The binder covers the edge of a β-sheet on a dirigent protein from Oleeae, the olive tribe, along with the hydrophobic side chains and loops beside that edge. It is an 85-residue minibinder whose first strand pairs with the target strand through backbone hydrogen bonds. Every structure and outcome here is computed, so a prediction rather than an experiment settles each comparison.

Target sequence: MHIFIQDEVGDANPTVWEVARSNITSTSPTSFGQVRVLDNLLTVGPDRNSQRVGRAQGLIAFADLQESTLTMNLNFVFTSGQYNGSTLCMLGRNPLGNQYRELAIVGGTGVF

Starting binder: SLRDHDIRIHWVGGGRLNPNTLVVALVGASGRRYYVLLELVSPDRLEITVFDADGRELAEAEVPADASEAEIDAAVDRAVAEADQ

Predicted structure:
Amino acid sequence: MHIFIQDEVGDANPTVWEVARSNITSTSPTSFGQVRVLDNLLTVGPDRNSQRVGRAQGLIAFADLQESTLTMNLNFVFTSGQYNGSTLCMLGRNPLGNQYRELAIVGGTGVF
Amino acid sequence: SLRDHDIRIHWVGGGRLNPNTLVVALVGASGRRYYVLLELVSPDRLEITVFDADGRELAEAEVPADASEAEIDAAVDRAVAEADQ
Repeated sequence: MHIFIQDEVGDANPTVWEVARSNITSTSPTSFGQVRVLDNLLTVGPDRNSQRVGRAQGLIAFADLQESTLTMNLNFVFTSGQYNGSTLCMLGRNPLGNQYRELAIVGGTGVF
Repeated sequence: SLRDHDIRIHWVGGGRLNPNTLVVALVGASGRRYYVLLELVSPDRLEITVFDADGRELAEAEVPADASEAEIDAAVDRAVAEADQ
């Protein structure tokens, strides 16, 4: 089963917000110390107007001095559909320069 | 159990958060819109899945991760044509 996070990165995306930065963030080649929070729509299809099934919520931070790498803690909260009332928790390292990356689902609630 | 569920979660837009995947919108010969998911499912395998706008899976294909752009484009075109029947 495929689920899609609708993430519009840009000037007009109110669902992803920078909430903190280090004194070095603006000069760091890896944006080290920048923290964002997010609350993004989950859909059953890749079209943003497809059936809504929940929210992806949590925080991401640039946490590697040498390479552009996110530490990510997201909760996938299902509010309709097959998994309504359940959650999944992702906690992982996202090394943005790597072609292949693995991000762990470390737990869940409800049917998971 | 988490292992009892085959769930794949993909970012649309933004791109940077899920580089293993790319979603491309295409129009088939019928004029219908499709979405093609290109997913690197391992270091050596690229999976191609064709969806309608509502997330219905219509076709699948697989190519090596080191396939050329032309080979990927050909596999996408075949999968979209299959979905468009």

Each step mutates the binder and is compared with the best design so far, initially the starting sequence.

## Step 1: positions 7, 8 and 48

I7→F, R8→L and I48→L give a far poorer predicted binder. In the starting design, I7 rests against target Y83 and F112, while R8 pairs its backbone with target M1 and I3 and lies against H2. Position 48 has no lasting contact. The mutant cannot be placed reliably on the target, so its contacts are unknown. Disruption of the pairing strand is one possible cause.

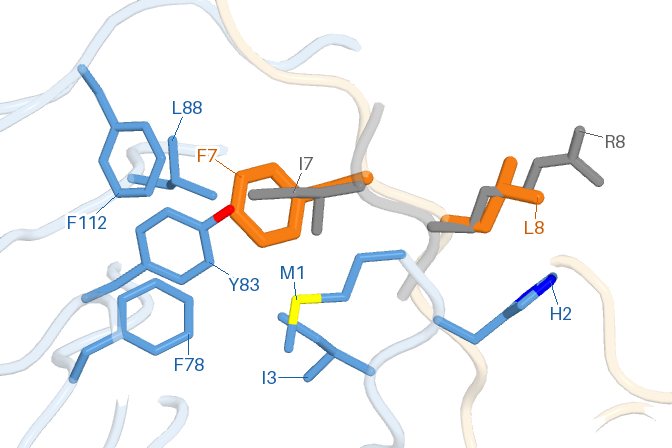
I7→F and R8→L near target M1, H2, I3, Y83 and F112, with old side chains gray, new ones orange and target residues blue. Only one of the repeated predictions is pictured each time, with dashes for its possible hydrogen bonds; the discussion ignores those that don't recur across predictions.

## Step 2: positions 42 and 54

With S42→Y and D54→T, the design is a poorer predicted binder. The tyrosine on strand 3 packs against target Y100, which serine only grazed, but binder P43 loses its own hold on that ring. The bulky newcomer may displace its neighbour. Loop position 54 stays at the fringe of target V44, G45 and S50.

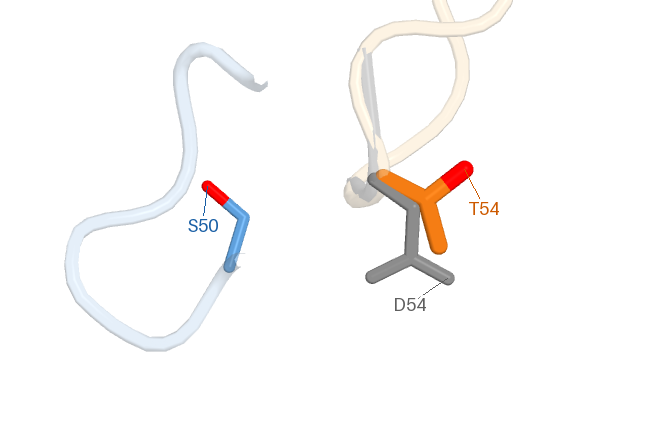
D54→T beside target S50.

## Step 3: positions 2 and 7

L2→F and I7→A make a poorer predicted binder. F2 keeps the leucine's contacts with target I105 and F112 and adds L88 and G107. A7, however, loses target Y83 and F112 and only brushes M1. A larger group in the N-terminal loop may not make up for a smaller one on the strand.

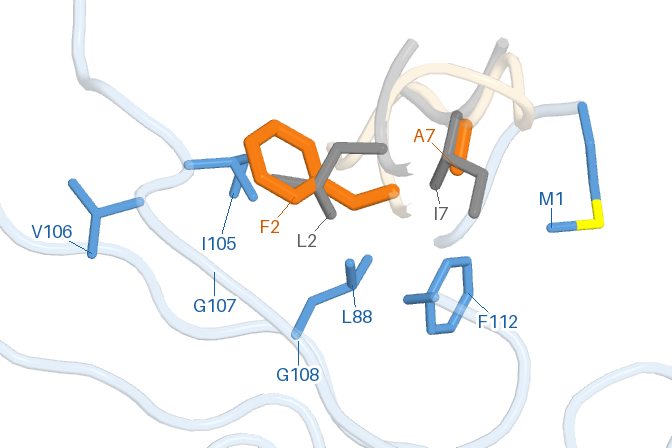
L2→F and I7→A among target M1, L88, I105, G107 and F112.

## Step 4: positions 5, 17, 23 and 37

H5→W, L17→M, V23→I and L37→V produce a better predicted binder, and all four are carried forward. In the N-terminal loop, W5 keeps target Y83 and F112 and adds M1, though the histidine's hydrogen bond to the V111 backbone is absent here. Binder I7 shifts from target Y83 and F112 to M1 and L88.

Loop residue M17 packs on target L70, which leucine hardly reached, and its backbone hydrogen-bonds to N94. I23 and V37, on strands 2 and 3, both settle against target F4. Better coverage of hydrophobic surface is a plausible explanation, but no single mutation can take the credit.

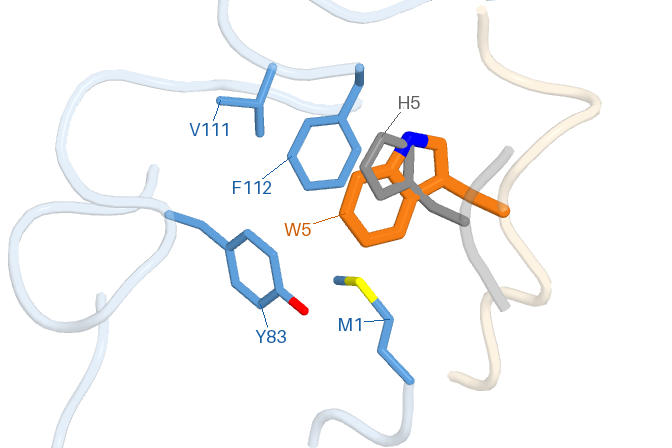
H5→W with target M1, Y83, V111 and F112.

## Step 5: positions 18, 26 and 66

A better predicted binder comes from N18→D, L26→R and D66→S, and this becomes the best design so far. D18 puts a negative charge near target R101, although, like the asparagine, it makes only marginal contact in this model. Positions 26 and 66 have no steady partner on the target. Binder M17 gains target M72 and a backbone hydrogen bond to R101, and binder I7 gains I105, while binder P19 and L40 lose target L103 and Q99, respectively. Charge complementarity may help the loop settle.

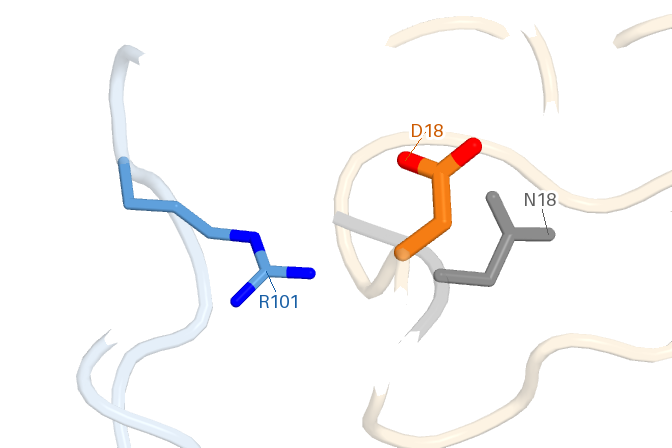
N18→D near target R101.

## Step 6: positions 25 and 42

A25→E and S42→T yield a better predicted binder, and both are kept. Position 25, on strand 2, stays clear of the target, and threonine skims target Y100 much as serine did. The contacts do not explain the gain, although threonine generally suits a β-strand well.

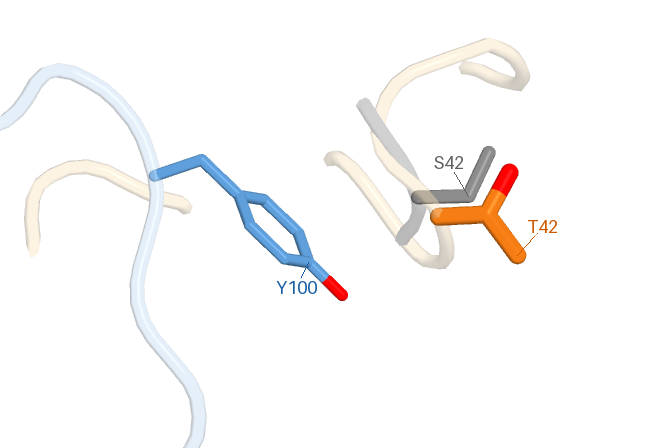
S42→T beside target Y100.

## Step 7: positions 8, 41 and 57

After R8→F, V41→A and E57→Y, the design is a far poorer predicted binder. V41 and E57 had only glancing contact with target Y100 and H2, respectively, whereas R8 belongs to the paired strand. No dependable bound structure emerges. As in step 1, a hydrophobic replacement for R8 is involved, which casts suspicion on it without isolating it.

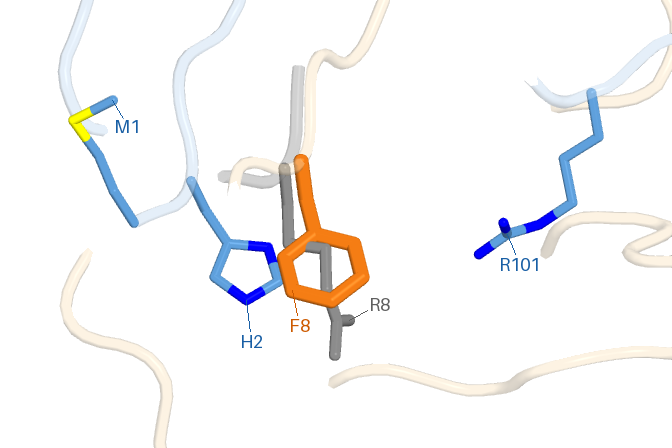
R8→F with target M1, H2 and R101.

## Step 8: positions 18, 40 and 55

D18→L, L40→I and G55→Y result in a far poorer predicted binder. In the best design so far, D18 forms a salt bridge with target R101. Leucine cannot, and packs instead on target M72, M90 and L103, while binder W11 and M17 both lose M72. I40 adds target Q99 to Y100, and Y55 spreads over target G45, P46, D47 and S50. The new packing may not repay the lost charge pair and the rearrangement around M72.

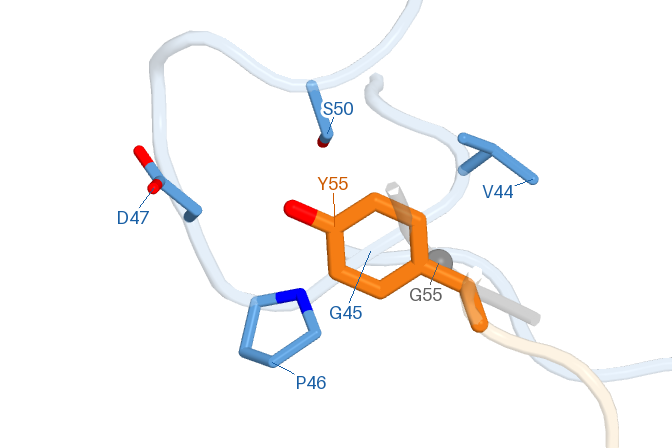
G55→Y against target G45, P46, D47 and S50.

## Step 9: positions 2, 8, 17 and 42

The combination of L2→I, R8→K, M17→Q and T42→V is a far poorer predicted binder. K8 preserves the arginine's contacts, I2 trades target G107 for F112, and V42 packs on target Y100. The clearest loss is at position 17, where glutamine keeps the backbone hydrogen bond to target N94 but gives up L70, M72 and the bond to R101. An amide probably suits this hydrophobic patch less well than methionine.

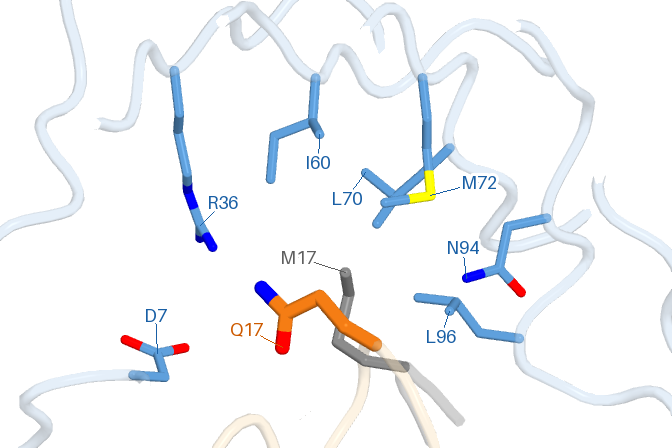
M17→Q near target L70, M72 and N94.

## Step 10: positions 33 and 53

R33→I and A53→W leave a far poorer predicted binder. Position 33, on strand 3, has no stable contact either way, and the loop tryptophan only grazes target D47 and S50, as alanine did. Binder P19 loses target Q99, but that hardly accounts for so large a drop.

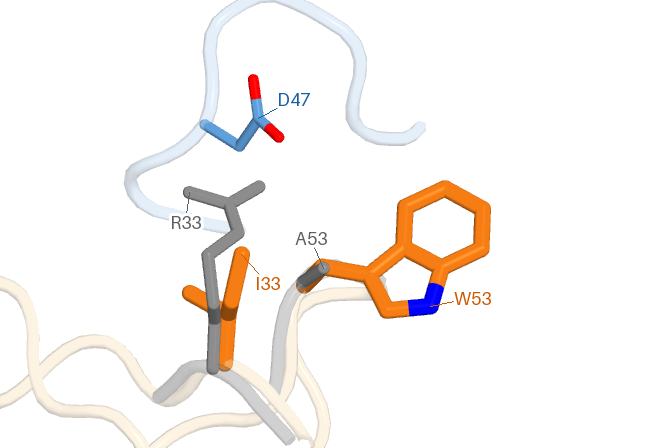
A53→W and R33→I, shown with target D47.

## Step 11: positions 2, 7 and 20

A far poorer predicted binder follows from L2→I, I7→V and N20→S. I2 reaches target L88 and F112 in place of G107, while the shorter V7 loses target I105. N20 had packed on target Y100 and hydrogen-bonded to the R101 backbone. Serine does neither, perhaps because it is too short, and binder D18 loses its salt bridge too.

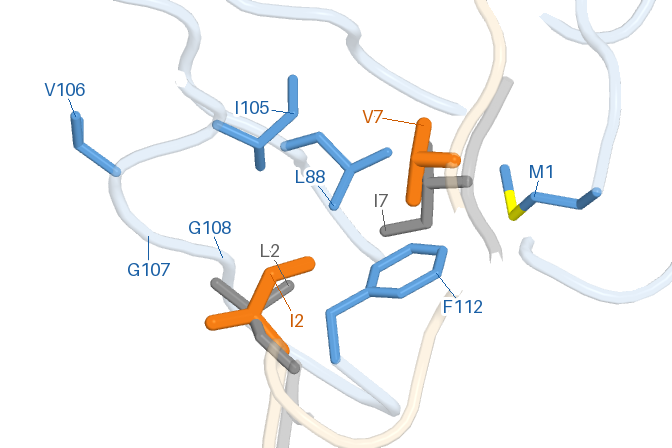
L2→I and I7→V among target M1, L88, I105 and F112.

## Step 12: positions 18, 43, 51 and 57

D18→E, P43→K, F51→M and E57→R make the design a poorer predicted binder. Glutamate keeps the charge but not the salt bridge to target R101, suggesting that geometry matters as well. On strand 4, M51 holds target H2 and F4 but loses P46, which the aromatic ring had covered. K43 still packs on target Y100, and R57 gains target H2.

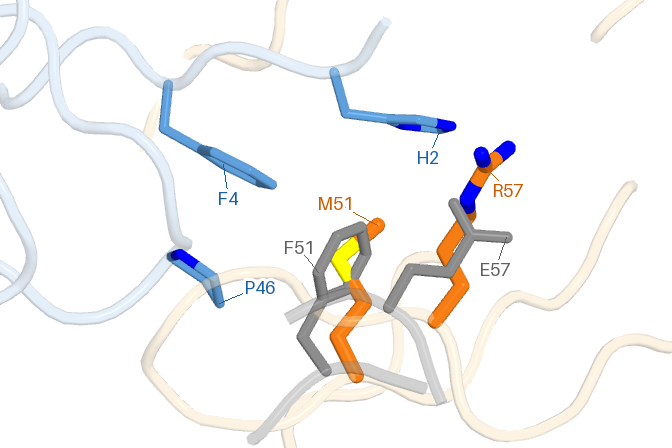
F51→M and E57→R with target H2, F4 and P46.

## Step 13: positions 10 and 41

H10→N with V41→A is a far poorer predicted binder. Asparagine retains the hydrogen bond to target H2, the packing on F4 and the backbone pairing with I3 and I5. A41 remains peripheral to target Y100. These local contacts explain little, though farther away binder W5, I7 and M17 lose target M1, I105 and M72, respectively.

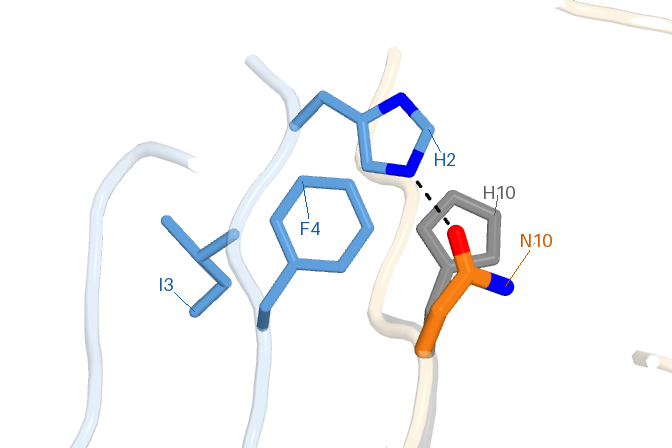
H10→N alongside target H2, I3 and F4.

## Step 14: positions 9 and 40

I9→L and L40→F give a far poorer predicted binder. On the pairing strand, L9 keeps target I3 and F76 but loses I5. F40 adds target Q99 to Y100, while binder R16 loses target L96 and binder I7 loses I105. Leucine is the same size as isoleucine, so any cost at position 9 probably comes from its different branching.

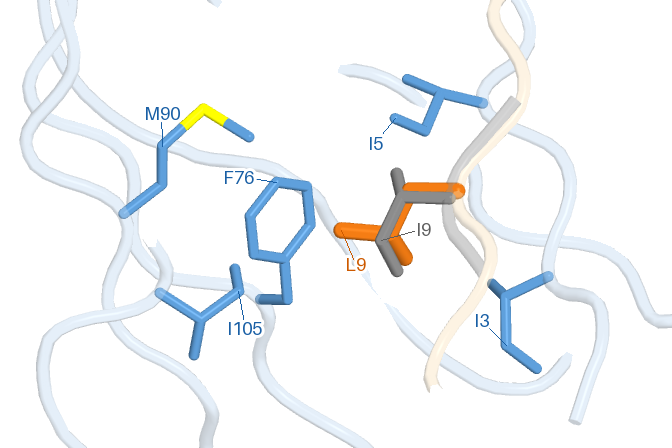
I9→L among target I3, I5 and F76.

## Step 15: positions 10 and 40

With H10→L and L40→Y comes a far poorer predicted binder. L10 maintains the backbone pairing and packs on target H2 and F4, but its side chain cannot hydrogen-bond to H2. Y40 bonds to target Q99 and leaves Y100. Either loss could matter, although step 13 shows that a design can keep the H2 bond and still fare badly.

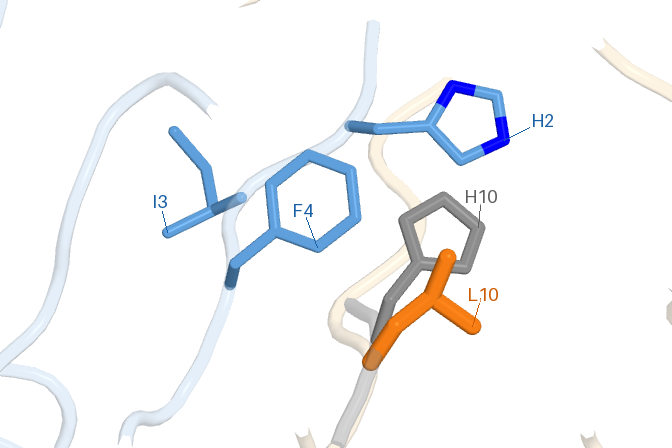
H10→L alongside target H2, I3 and F4.

## Step 16: positions 10, 16, 17 and 18

Together, H10→Q, R16→I, M17→Q and D18→W make a far poorer predicted binder. Q10 loses the hydrogen bond to target H2. In the loop, I16 loses target L96, Q17 loses L70, M72 and the backbone bond to N94, and W18 exchanges the R101 salt bridge for packing on M72. As in steps 8 and 9, the loop seems to prefer a hydrophobic residue at 17 and an acid at 18.

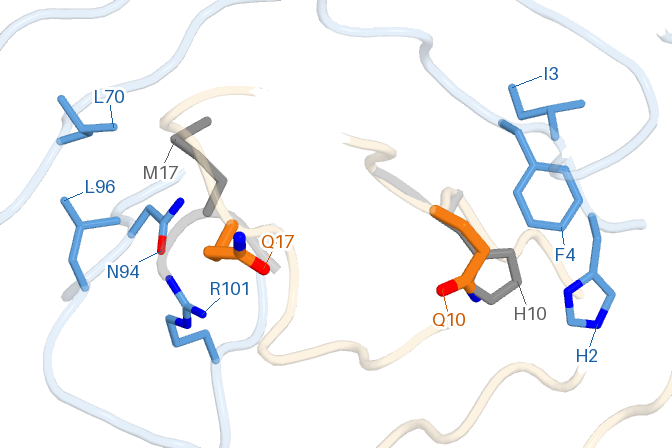
H10→Q and M17→Q with target H2, F4, L70, N94 and R101.

## Step 17: positions 12 and 16

The design with V12→Y and R16→Q is a far poorer predicted binder. Just past strand 1, Y12 keeps target Q6 and extends the backbone pairing to D7, but loses the valine's packing on F4. Q16 falls away from target L96, which arginine may reach through its longer side chain. The added backbone bond does not appear to offset the changes.

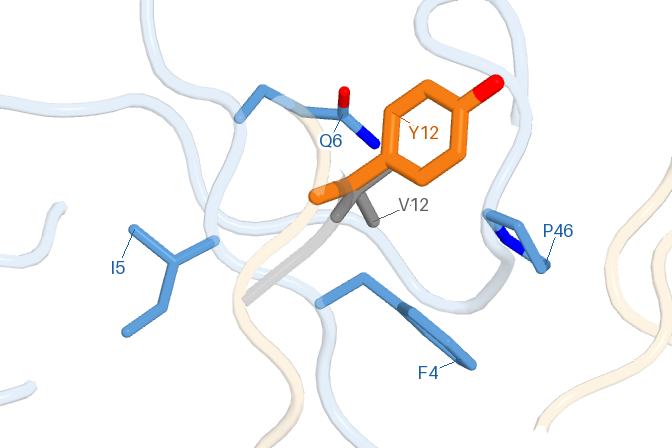
V12→Y near target F4, I5, Q6 and P46.

## What the target wants

The best design overall is the one from step 6, which carries the mutations of steps 4, 5 and 6. It is a far better predicted binder than the start, and its interface is modelled with confidence.

Final binder: SLRDWDIRIHWVGGGRMDPNTLIVERVGASGRRYYVVLELVTPDRLEITVFDADGRELAEAEVPASASEAEIDAAVDRAVAEADQ

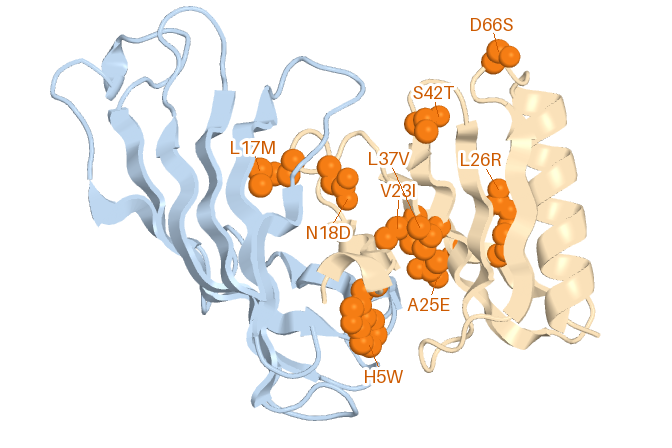
The final complex, with the target pale blue, the binder pale orange and side chains that differ from the start as orange spheres.

The predictions favor a binder strand, residues 6 to 12, paired with target M1, I3 and I5. On one face, I7, I9 and W11 supply hydrophobic packing against target I5, M72, L74, F76, L88 and I105, extended by binder L2 and W5 toward target I105, Y83 and F112. On the other, R8 and H10 meet target H2, while binder V12, I23, V37 and F51 surround target F4. Binder Y35 adds a hydrogen bond to target D47.

In the following loop, they favor a long side chain at 16 against target L96, methionine at 17 against L70 and M72, aspartate at 18 for R101, and asparagine at 20 for the R101 backbone. Binder L40 and P43 cover target Y100.

The predictions disfavor designs that shrink position 7, replace R8 or H10, make 17 polar, make 18 hydrophobic, or put aromatic residues at 40, 42, 53 or 55. Because the mutations always come in groups, these preferences are inferences, and extra contacts alone are no guarantee of a better predicted binder.